The target is a TlpA disulfide reductase family protein from Pseudonocardiaceae.

Target sequence: LAPCPAGPPTGPAATGTCLADGSPADLAAAVGGRPTLVNVWATWCAPCRTELPALQEYSQQPGSVRVIGVQVLSDEEEGLRLLRELGVRYPNIHDPDNRIRAALNVPAVLPISYVVTSTGEVRRIDPPIAFSSAAEVADAVGRTLEGA

Starting binder: SLYEMFLDALREYLKWAPKLEGDEEAAYRLFLTILPVLEKAEADVRRMLGKEGRRRYREFKRAYRSGDEEAGRRAFMRFAKILERAIKKELSQ

Predicted starting complex, target first:
């Protein structure tokens, strides 16, 4: 897993635990300065597991925005095992205290993704339907950035 | 609370499901995003659905657990209208 970014904070502040190394990670710092896709997922969420490979593939494409995962409502070690199994390498923050869920006002659907703009504006990717390909991710990010 | 999460999932589903009518694949994928919450809130789901709804939901779950994607989607489509009506009724209270 890539380390969690720690730039100048932009957007919603909420602290979780970086899955790469167990250190504290602030969402606002992790998304700061660049458009960022924030993907909210849980280990027991079957459609989350289905879309994670598409997000990994998208994250490696030229022109992709930064991708950060947020693991909610599930065990940290279980989450690490799942990410390893699926080959996910982009940064992930574990939200054990539901601080990030609260800061993003995440509804009770999973998976759900957001684009945080370079200025910190949070835009939800709608409808909240699990991605089936990197092309779908790219299209959704483009629509969400344009739909302001 | 679990009940508040249940209602939140229902609201999200109802917000988008009518707009996806006619696109069975998208409607099914939308339903799958709330399924984990429904599975956690089984008692509330059973109360909400009534007798016929519980039968259709059980048939869906059996098809879904079989691993046959097409069977799961078809079972969902037979359940979808009953589900939508039940959700509307639950949220109106």
């Amino acid at each position: 897993l890539a380390p969690c970014p720690a730039g100048p904070p932009t957007g919603p502040a909420a602290t979780g635990t970086c899955l790469a190394d167990g250190s504290p990670a602030d969402l606002a710092a992790a998304v700061g300065g660049r458009p960022t896709l924030v993907n909210v997922w849980a280990t027991w969420c079957a459609p989350c597991r289905t879309e994670l490979p598409a997000l990994q593939e998208y994250s490696q494409q030229p022109g992709s925005v930064r991708v950060i995962g947020v693991q909610v409502l599930s065990d940290e070690e279980e989450g690490l095992r799942l990410l390893r199994e699926l080959g996910v390498r982009y940064p992930n923050i574990h939200d054990p205290d539901n601080r990030i869920r609260a800061a993003l006002n995440v509804p009770a659907v999973l998976p759900i993704s957001y684009v945080v703009t370079s200025t910190g504006e949070v835009r939800r990717i709608d409808p909240p339907i699990a991605f089936s390909s990197a092309a779908e991710v790219a299209d959704a990010v483009g629509r969400t950035l344009e739909g302001a | 609370s679990l009940y508040e999460m249940f209602l939140d999932a229902l609201r999200e589903y109802l917000k988008w499901a009518p707009k996806l009518e006619g696109d069975e694949e998208a409607a099914y994928r939308l339903f799958l995003t709330i399924l984990p919450v429904l599975e956690k809130a089984e008692a509330d789901v059973r109360r909400m659905l009534g007798k016929e709804g519980r039968r259709r939901y059980r048939e869906f779950k059996r098809a879904y657990r079989s691993g046959d994607e097409e069977a799961g989607r078809r079972a969902f489509m037979r359940f979808a209208k009953i589900l939508e009506r039940a959700i509307k009724k639950e949220l109106s209270q």

All structures and binding changes here are computed predictions, and none has been measured.

Mutating the binder's alanine 9 to isoleucine is a predicted loss for binding. Ala9, in helix 1, rests against Ala108 in a target loop, and with isoleucine there the binder cannot be placed reliably. Two alanines let backbones approach closely, so the branched side chain probably lacks room. The starting design remains the incumbent.

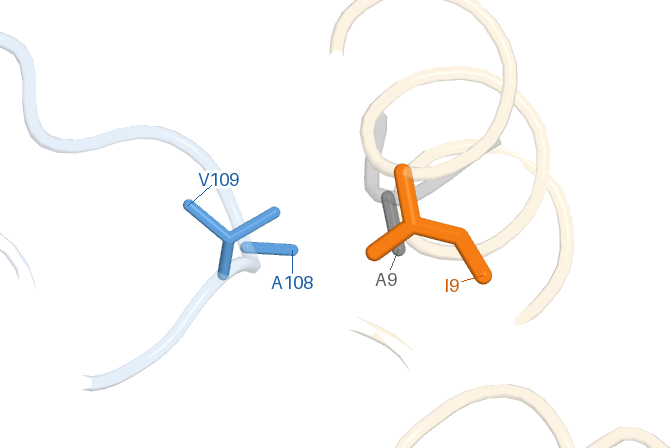
Alanine 9 to isoleucine near target Ala108 and Val109, with the old side chain gray, the new one orange and target residues blue. Each close-up shows one of several predicted models, with close polar atoms joined by dashes; some don't hold up in repeat predictions, and the text doesn't count them.

Next is lysine 40 to serine, and the predicted effect is neutral for binding. Lys40, in helix 2, lies against the target's Trp44, whereas serine makes no lasting contact. Elsewhere, binder Arg29 picks up a hydrogen bond to target Ser132. Either the lysine contributes little or the new bond offsets its loss. The mutation is not kept.

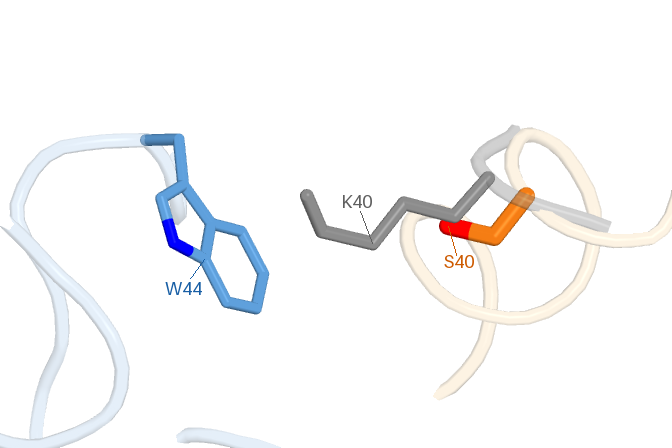
Lysine 40 to serine beside target Trp44.

The glutamate 12 to aspartate variant comes out as a severely impaired binder in the prediction. Glu12, in helix 1, lies along the target's Pro107 and Val109 and forms a salt bridge with Arg124. Aspartate leaves no dependable binding pose. It retains the charge but is one methylene shorter, which suggests that reach matters here.

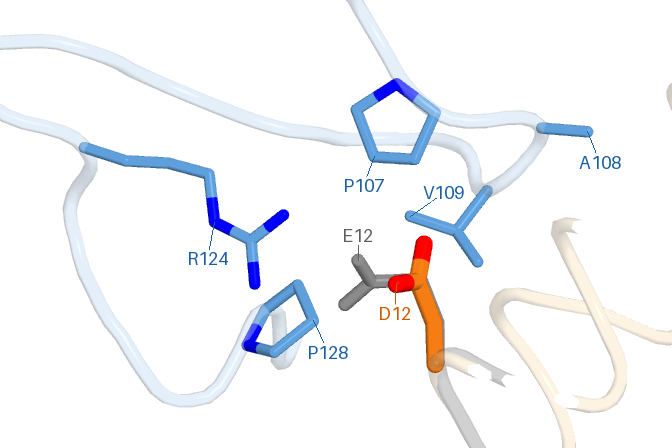
Glutamate 12 to aspartate, overlaid on the earlier pose, with target Pro107, Val109 and Arg124.

For tryptophan 16 to valine, the computed effect on binding is strongly unfavorable. Trp16 extends from helix 1 across the target's Asp126, Pro127 and Pro128, and the valine variant has no well-defined placement. Prolines stack well against aromatic faces, and a small aliphatic group probably cannot cover this loop as the indole does.

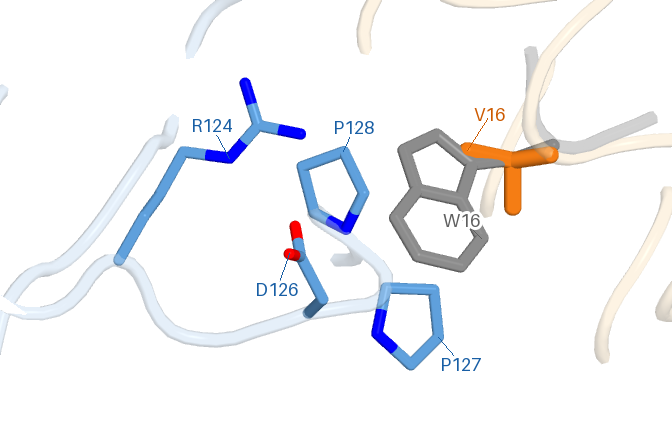
Tryptophan 16 to valine beside target Asp126, Pro127 and Pro128.

Glutamate 12 to leucine is a large predicted loss for binding, and the docking becomes uncertain. Leucine could in principle supply nonpolar contact with the target's Pro107 and Val109, but it cannot pair with Arg124. Hydrophobic bulk alone seems a poor substitute for glutamate.

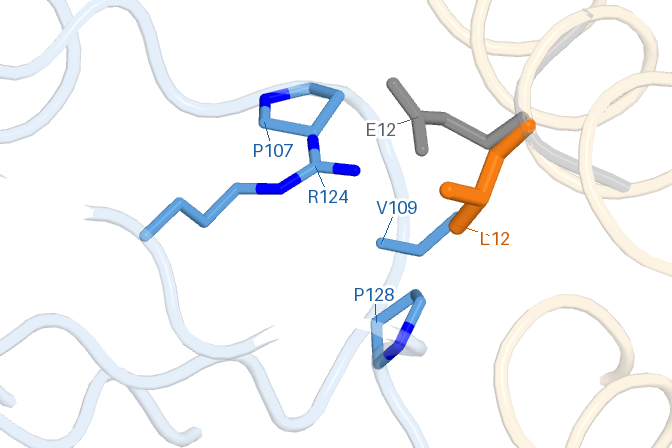
Glutamate 12 to leucine, overlaid on the earlier pose, with target Pro107, Val109 and Arg124.

With glutamate 12 to glycine, the predicted effect is very unfavorable for binding, again without a trustworthy pose. Glycine removes both the packing and the salt bridge, and it tends to destabilize helices. Together, these substitutions suggest that the position needs glutamate's length and charge at once.

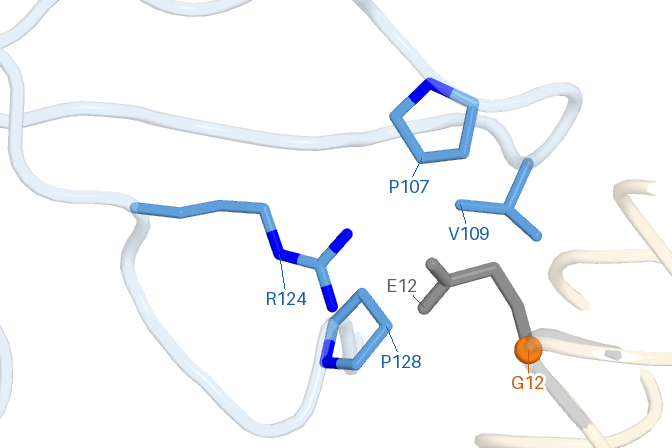
Glutamate 12 to glycine, overlaid on the earlier pose, with target Pro107, Val109 and Arg124.

The aspartate 8 to leucine variant is modelled as an impaired binder. Asp8, in helix 1, touches the target's Pro107 and Ala108 and hydrogen-bonds to the Ala108 backbone. With leucine the complex is poorly defined. An exposed loop backbone needs polar partners, and leucine's side chain cannot be one.

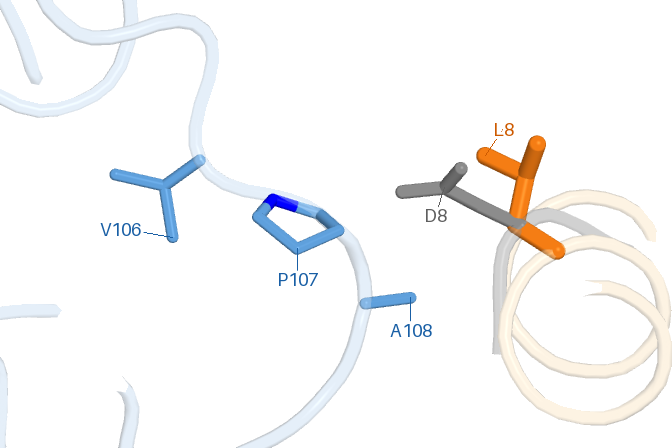
Aspartate 8 to leucine beside target Val106, Pro107 and Ala108.

For methionine 5 to isoleucine, the computed effect on binding is essentially nil. Met5, early in helix 1, sits against target Ala108, which isoleucine only grazes. This contact appears to matter less than those further along the helix. The incumbent keeps its methionine.

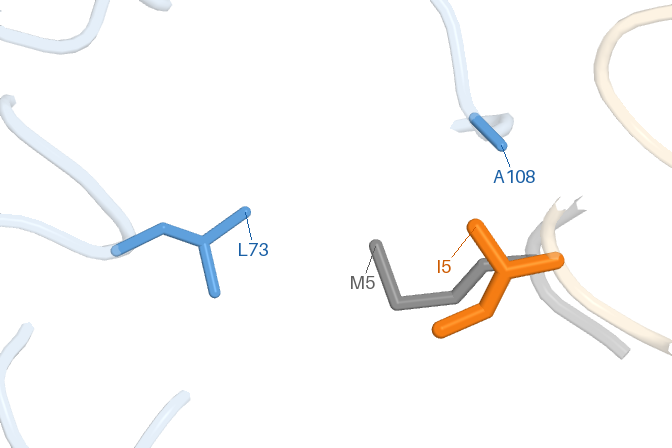
Methionine 5 to isoleucine near target Leu73 and Ala108.

Leucine 30 to phenylalanine is a large predicted gain for binding. Both side chains reach from helix 2 to the target's Pro128, but the surrounding contacts shift. On the binder, Met5 now meets target Leu73, Leu20 meets Pro127 and Thr33 meets Pro111, while Trp16 gives up Pro128. The aromatic ring plausibly fits the proline better and reseats both helices a little. This variant becomes the incumbent.

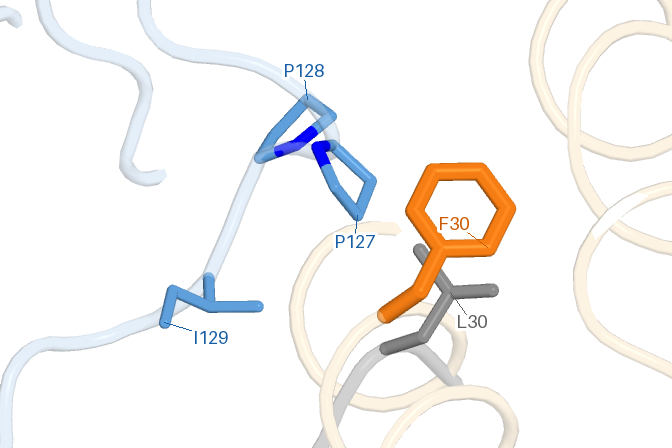
Leucine 30 to phenylalanine beside target Pro127, Pro128 and Ile129.

On that background comes aspartate 8 to tyrosine, and the predicted effect is strongly unfavorable for binding. No reliable pose replaces the one in which aspartate bonds to the target's Ala108 backbone. Tyrosine can form hydrogen bonds, but its hydroxyl sits at the far end of a bulky ring. As with leucine, the likely problem is losing a short polar group close to the loop.

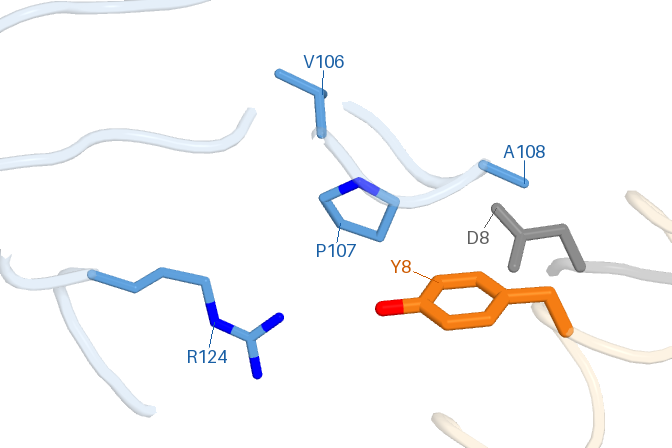
Aspartate 8 to tyrosine near target Val106, Pro107, Ala108 and Arg124.

Glutamate 12 to aspartate, now made alongside Phe30, gives a severely impaired binder by prediction. The binder again has no settled position. The improved helix 2 evidently does not compensate for shortening the side chain that reaches target Arg124.

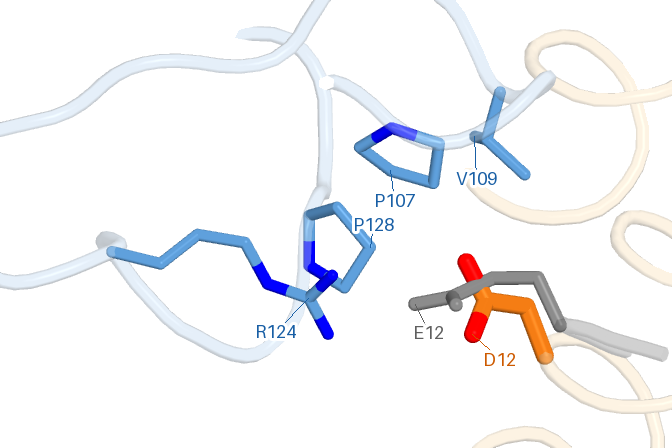
Glutamate 12 to aspartate with target Pro107, Val109, Arg124 and Pro128.

For lysine 40 to arginine, the computed effect on binding is favorable. Arginine lies against target Trp44 as lysine does, and binder Met5 also registers contact with Ala108. A flat, charged guanidinium group can stack on an indole, which may offer something that neither lysine nor serine provides. Arg40 joins Phe30 in the incumbent.

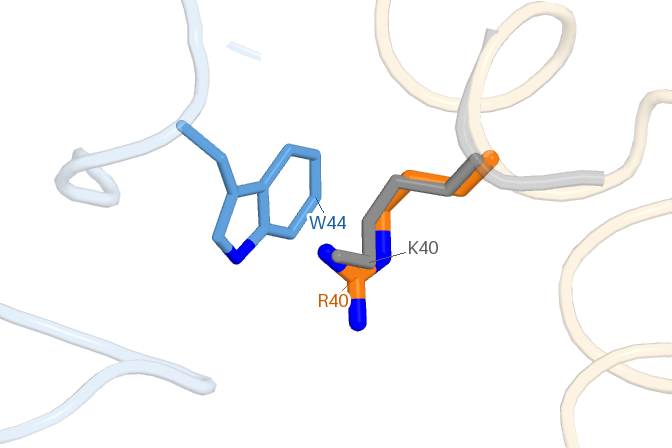
Lysine 40 to arginine beside target Trp44.

Tryptophan 16 to aspartate is a large predicted loss for binding. In the incumbent, Trp16 still covers the target's Asp126 and Pro127, and aspartate leaves the placement unresolved. Like valine, it removes the broad ring, and it may also put a negative charge near Asp126.

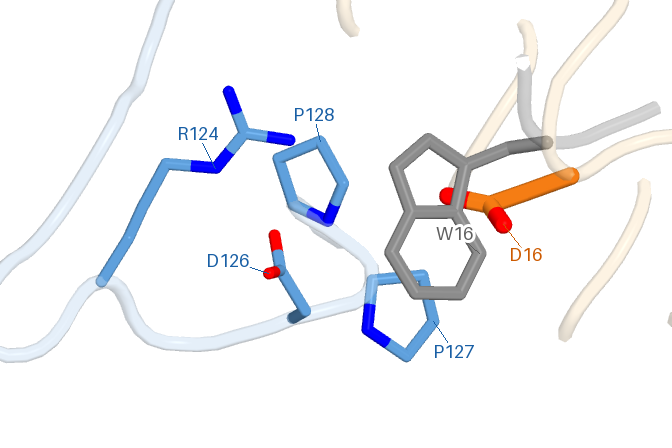
Tryptophan 16 to aspartate near target Arg124, Asp126, Pro127 and Pro128.

Then there is isoleucine 34 to methionine, with a predicted effect that is very unfavorable for binding. Both residues, in helix 2, only brush the target's Val109, so the contacts do not explain the drop. A change in the binder's own packing is possible, but that is a guess.

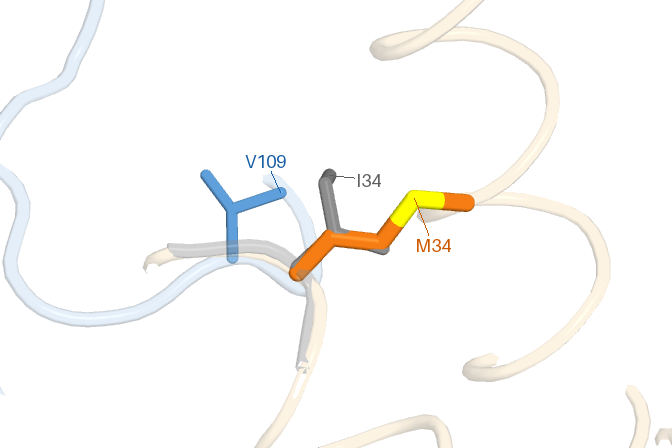
Isoleucine 34 to methionine near target Val109.

The arginine 40 to methionine variant is modelled as a much weaker binder. Methionine still lies against target Trp44, so simply touching the ring is not enough. Since lysine and serine perform alike on the starting design, positive charge alone is not a convincing explanation either. The guanidinium group in particular may be what helps, though the contacts do not account for so large a loss.

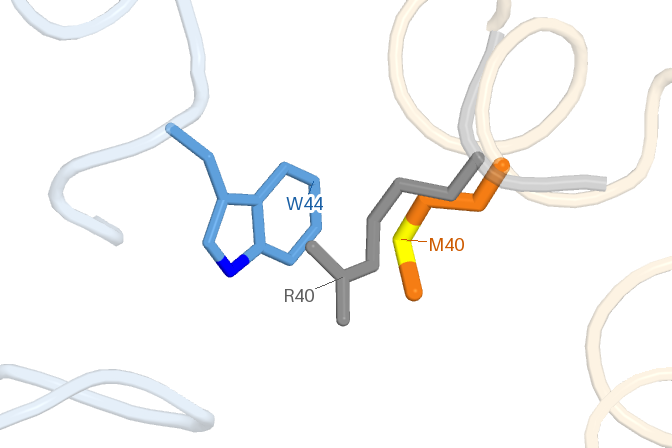
Arginine 40 to methionine beside target Trp44.

For arginine 29 to methionine, the computed effect on binding is strongly unfavorable. Arg29, in helix 2, rests on the target's Ile129, hydrogen-bonds to the Ala130 backbone and forms a salt bridge with Glu136. The variant docks differently, with Met29 against the target's Trp44, Leu73, Ala108 and Leu110. Methionine can make neither polar interaction, which suggests that these help fix the binder's orientation.

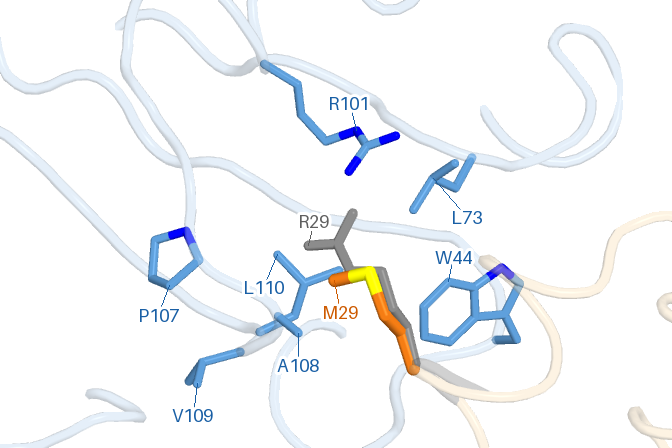
Arginine 29 to methionine, with the old binder overlaid on the new pose, near target Trp44, Leu73, Ala108 and Leu110.

Valine 37 to asparagine is a predicted loss for binding. Val37, in helix 2, packs against target Ala108. Asparagine keeps that contact and adds a hydrogen bond to the Ala108 backbone. The bond may not repay the cost of burying an amide, and asparagine is also a poor helix former.

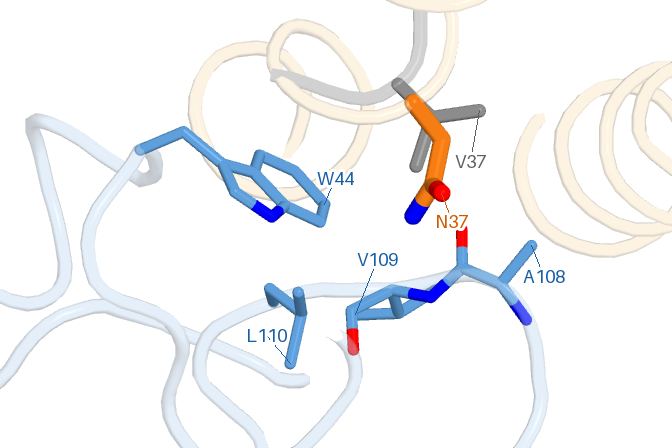
Valine 37 to asparagine near target Trp44, Ala108, Val109 and Leu110.

With alanine 9 to glutamate, the predicted effect is very unfavorable for binding. The close fit against target Ala108 gives way to an uncertain pose. Isoleucine and glutamate are chemically very different but both larger than alanine, so crowding is the simplest shared explanation, perhaps compounded here by burying a charge.

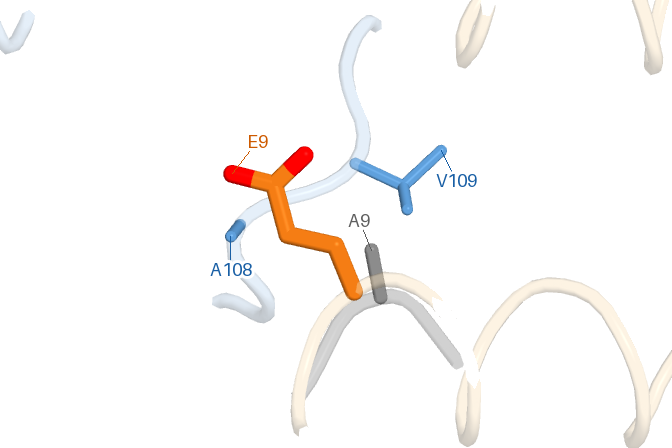
Alanine 9 to glutamate beside target Ala108 and Val109.

The best design overall carries two mutations, leucine 30 to phenylalanine and lysine 40 to arginine. It is predicted to bind far better than the starting design, and its modelled interface is well defined.

Final binder: SLYEMFLDALREYLKWAPKLEGDEEAAYRFFLTILPVLERAEADVRRMLGKEGRRRYREFKRAYRSGDEEAGRRAFMRFAKILERAIKKELSQ

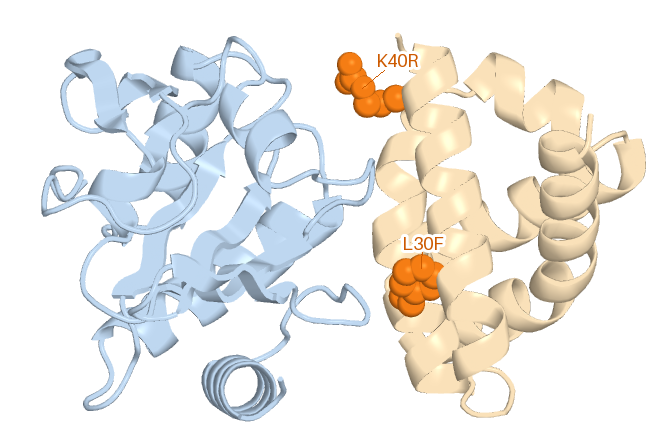
The final complex, with the target pale blue, the binder pale orange and the side chains that differ from the start as orange spheres.

For this target, the predictions favor a close fit around the loop from Pro107 to Pro111. On the binder, that means a short hydrogen-bonding aspartate at 8, a small alanine at 9, a nonpolar valine at 37, and a glutamate at 12 long enough to reach target Arg124. Position 5 tolerates isoleucine as well as methionine. Binder Thr33 makes a backbone-to-backbone hydrogen bond with target Leu110, and binder Pro36 sits against Trp44, Cys45 and Pro47, though neither position is tested by mutation.

Over the target's Pro127 and Pro128, the predictions favor aromatic side chains, tryptophan at 16 and phenylalanine at 30. They also favor arginine at 29, to engage target Glu136 and the Ala130 backbone, and arginine at 40, against target Trp44. The changes they disfavor are added bulk at 8 or 9, a shorter or uncharged residue at 12, a small one at 16, an amide at 37, and methionine in place of Ile34 or either of those arginines.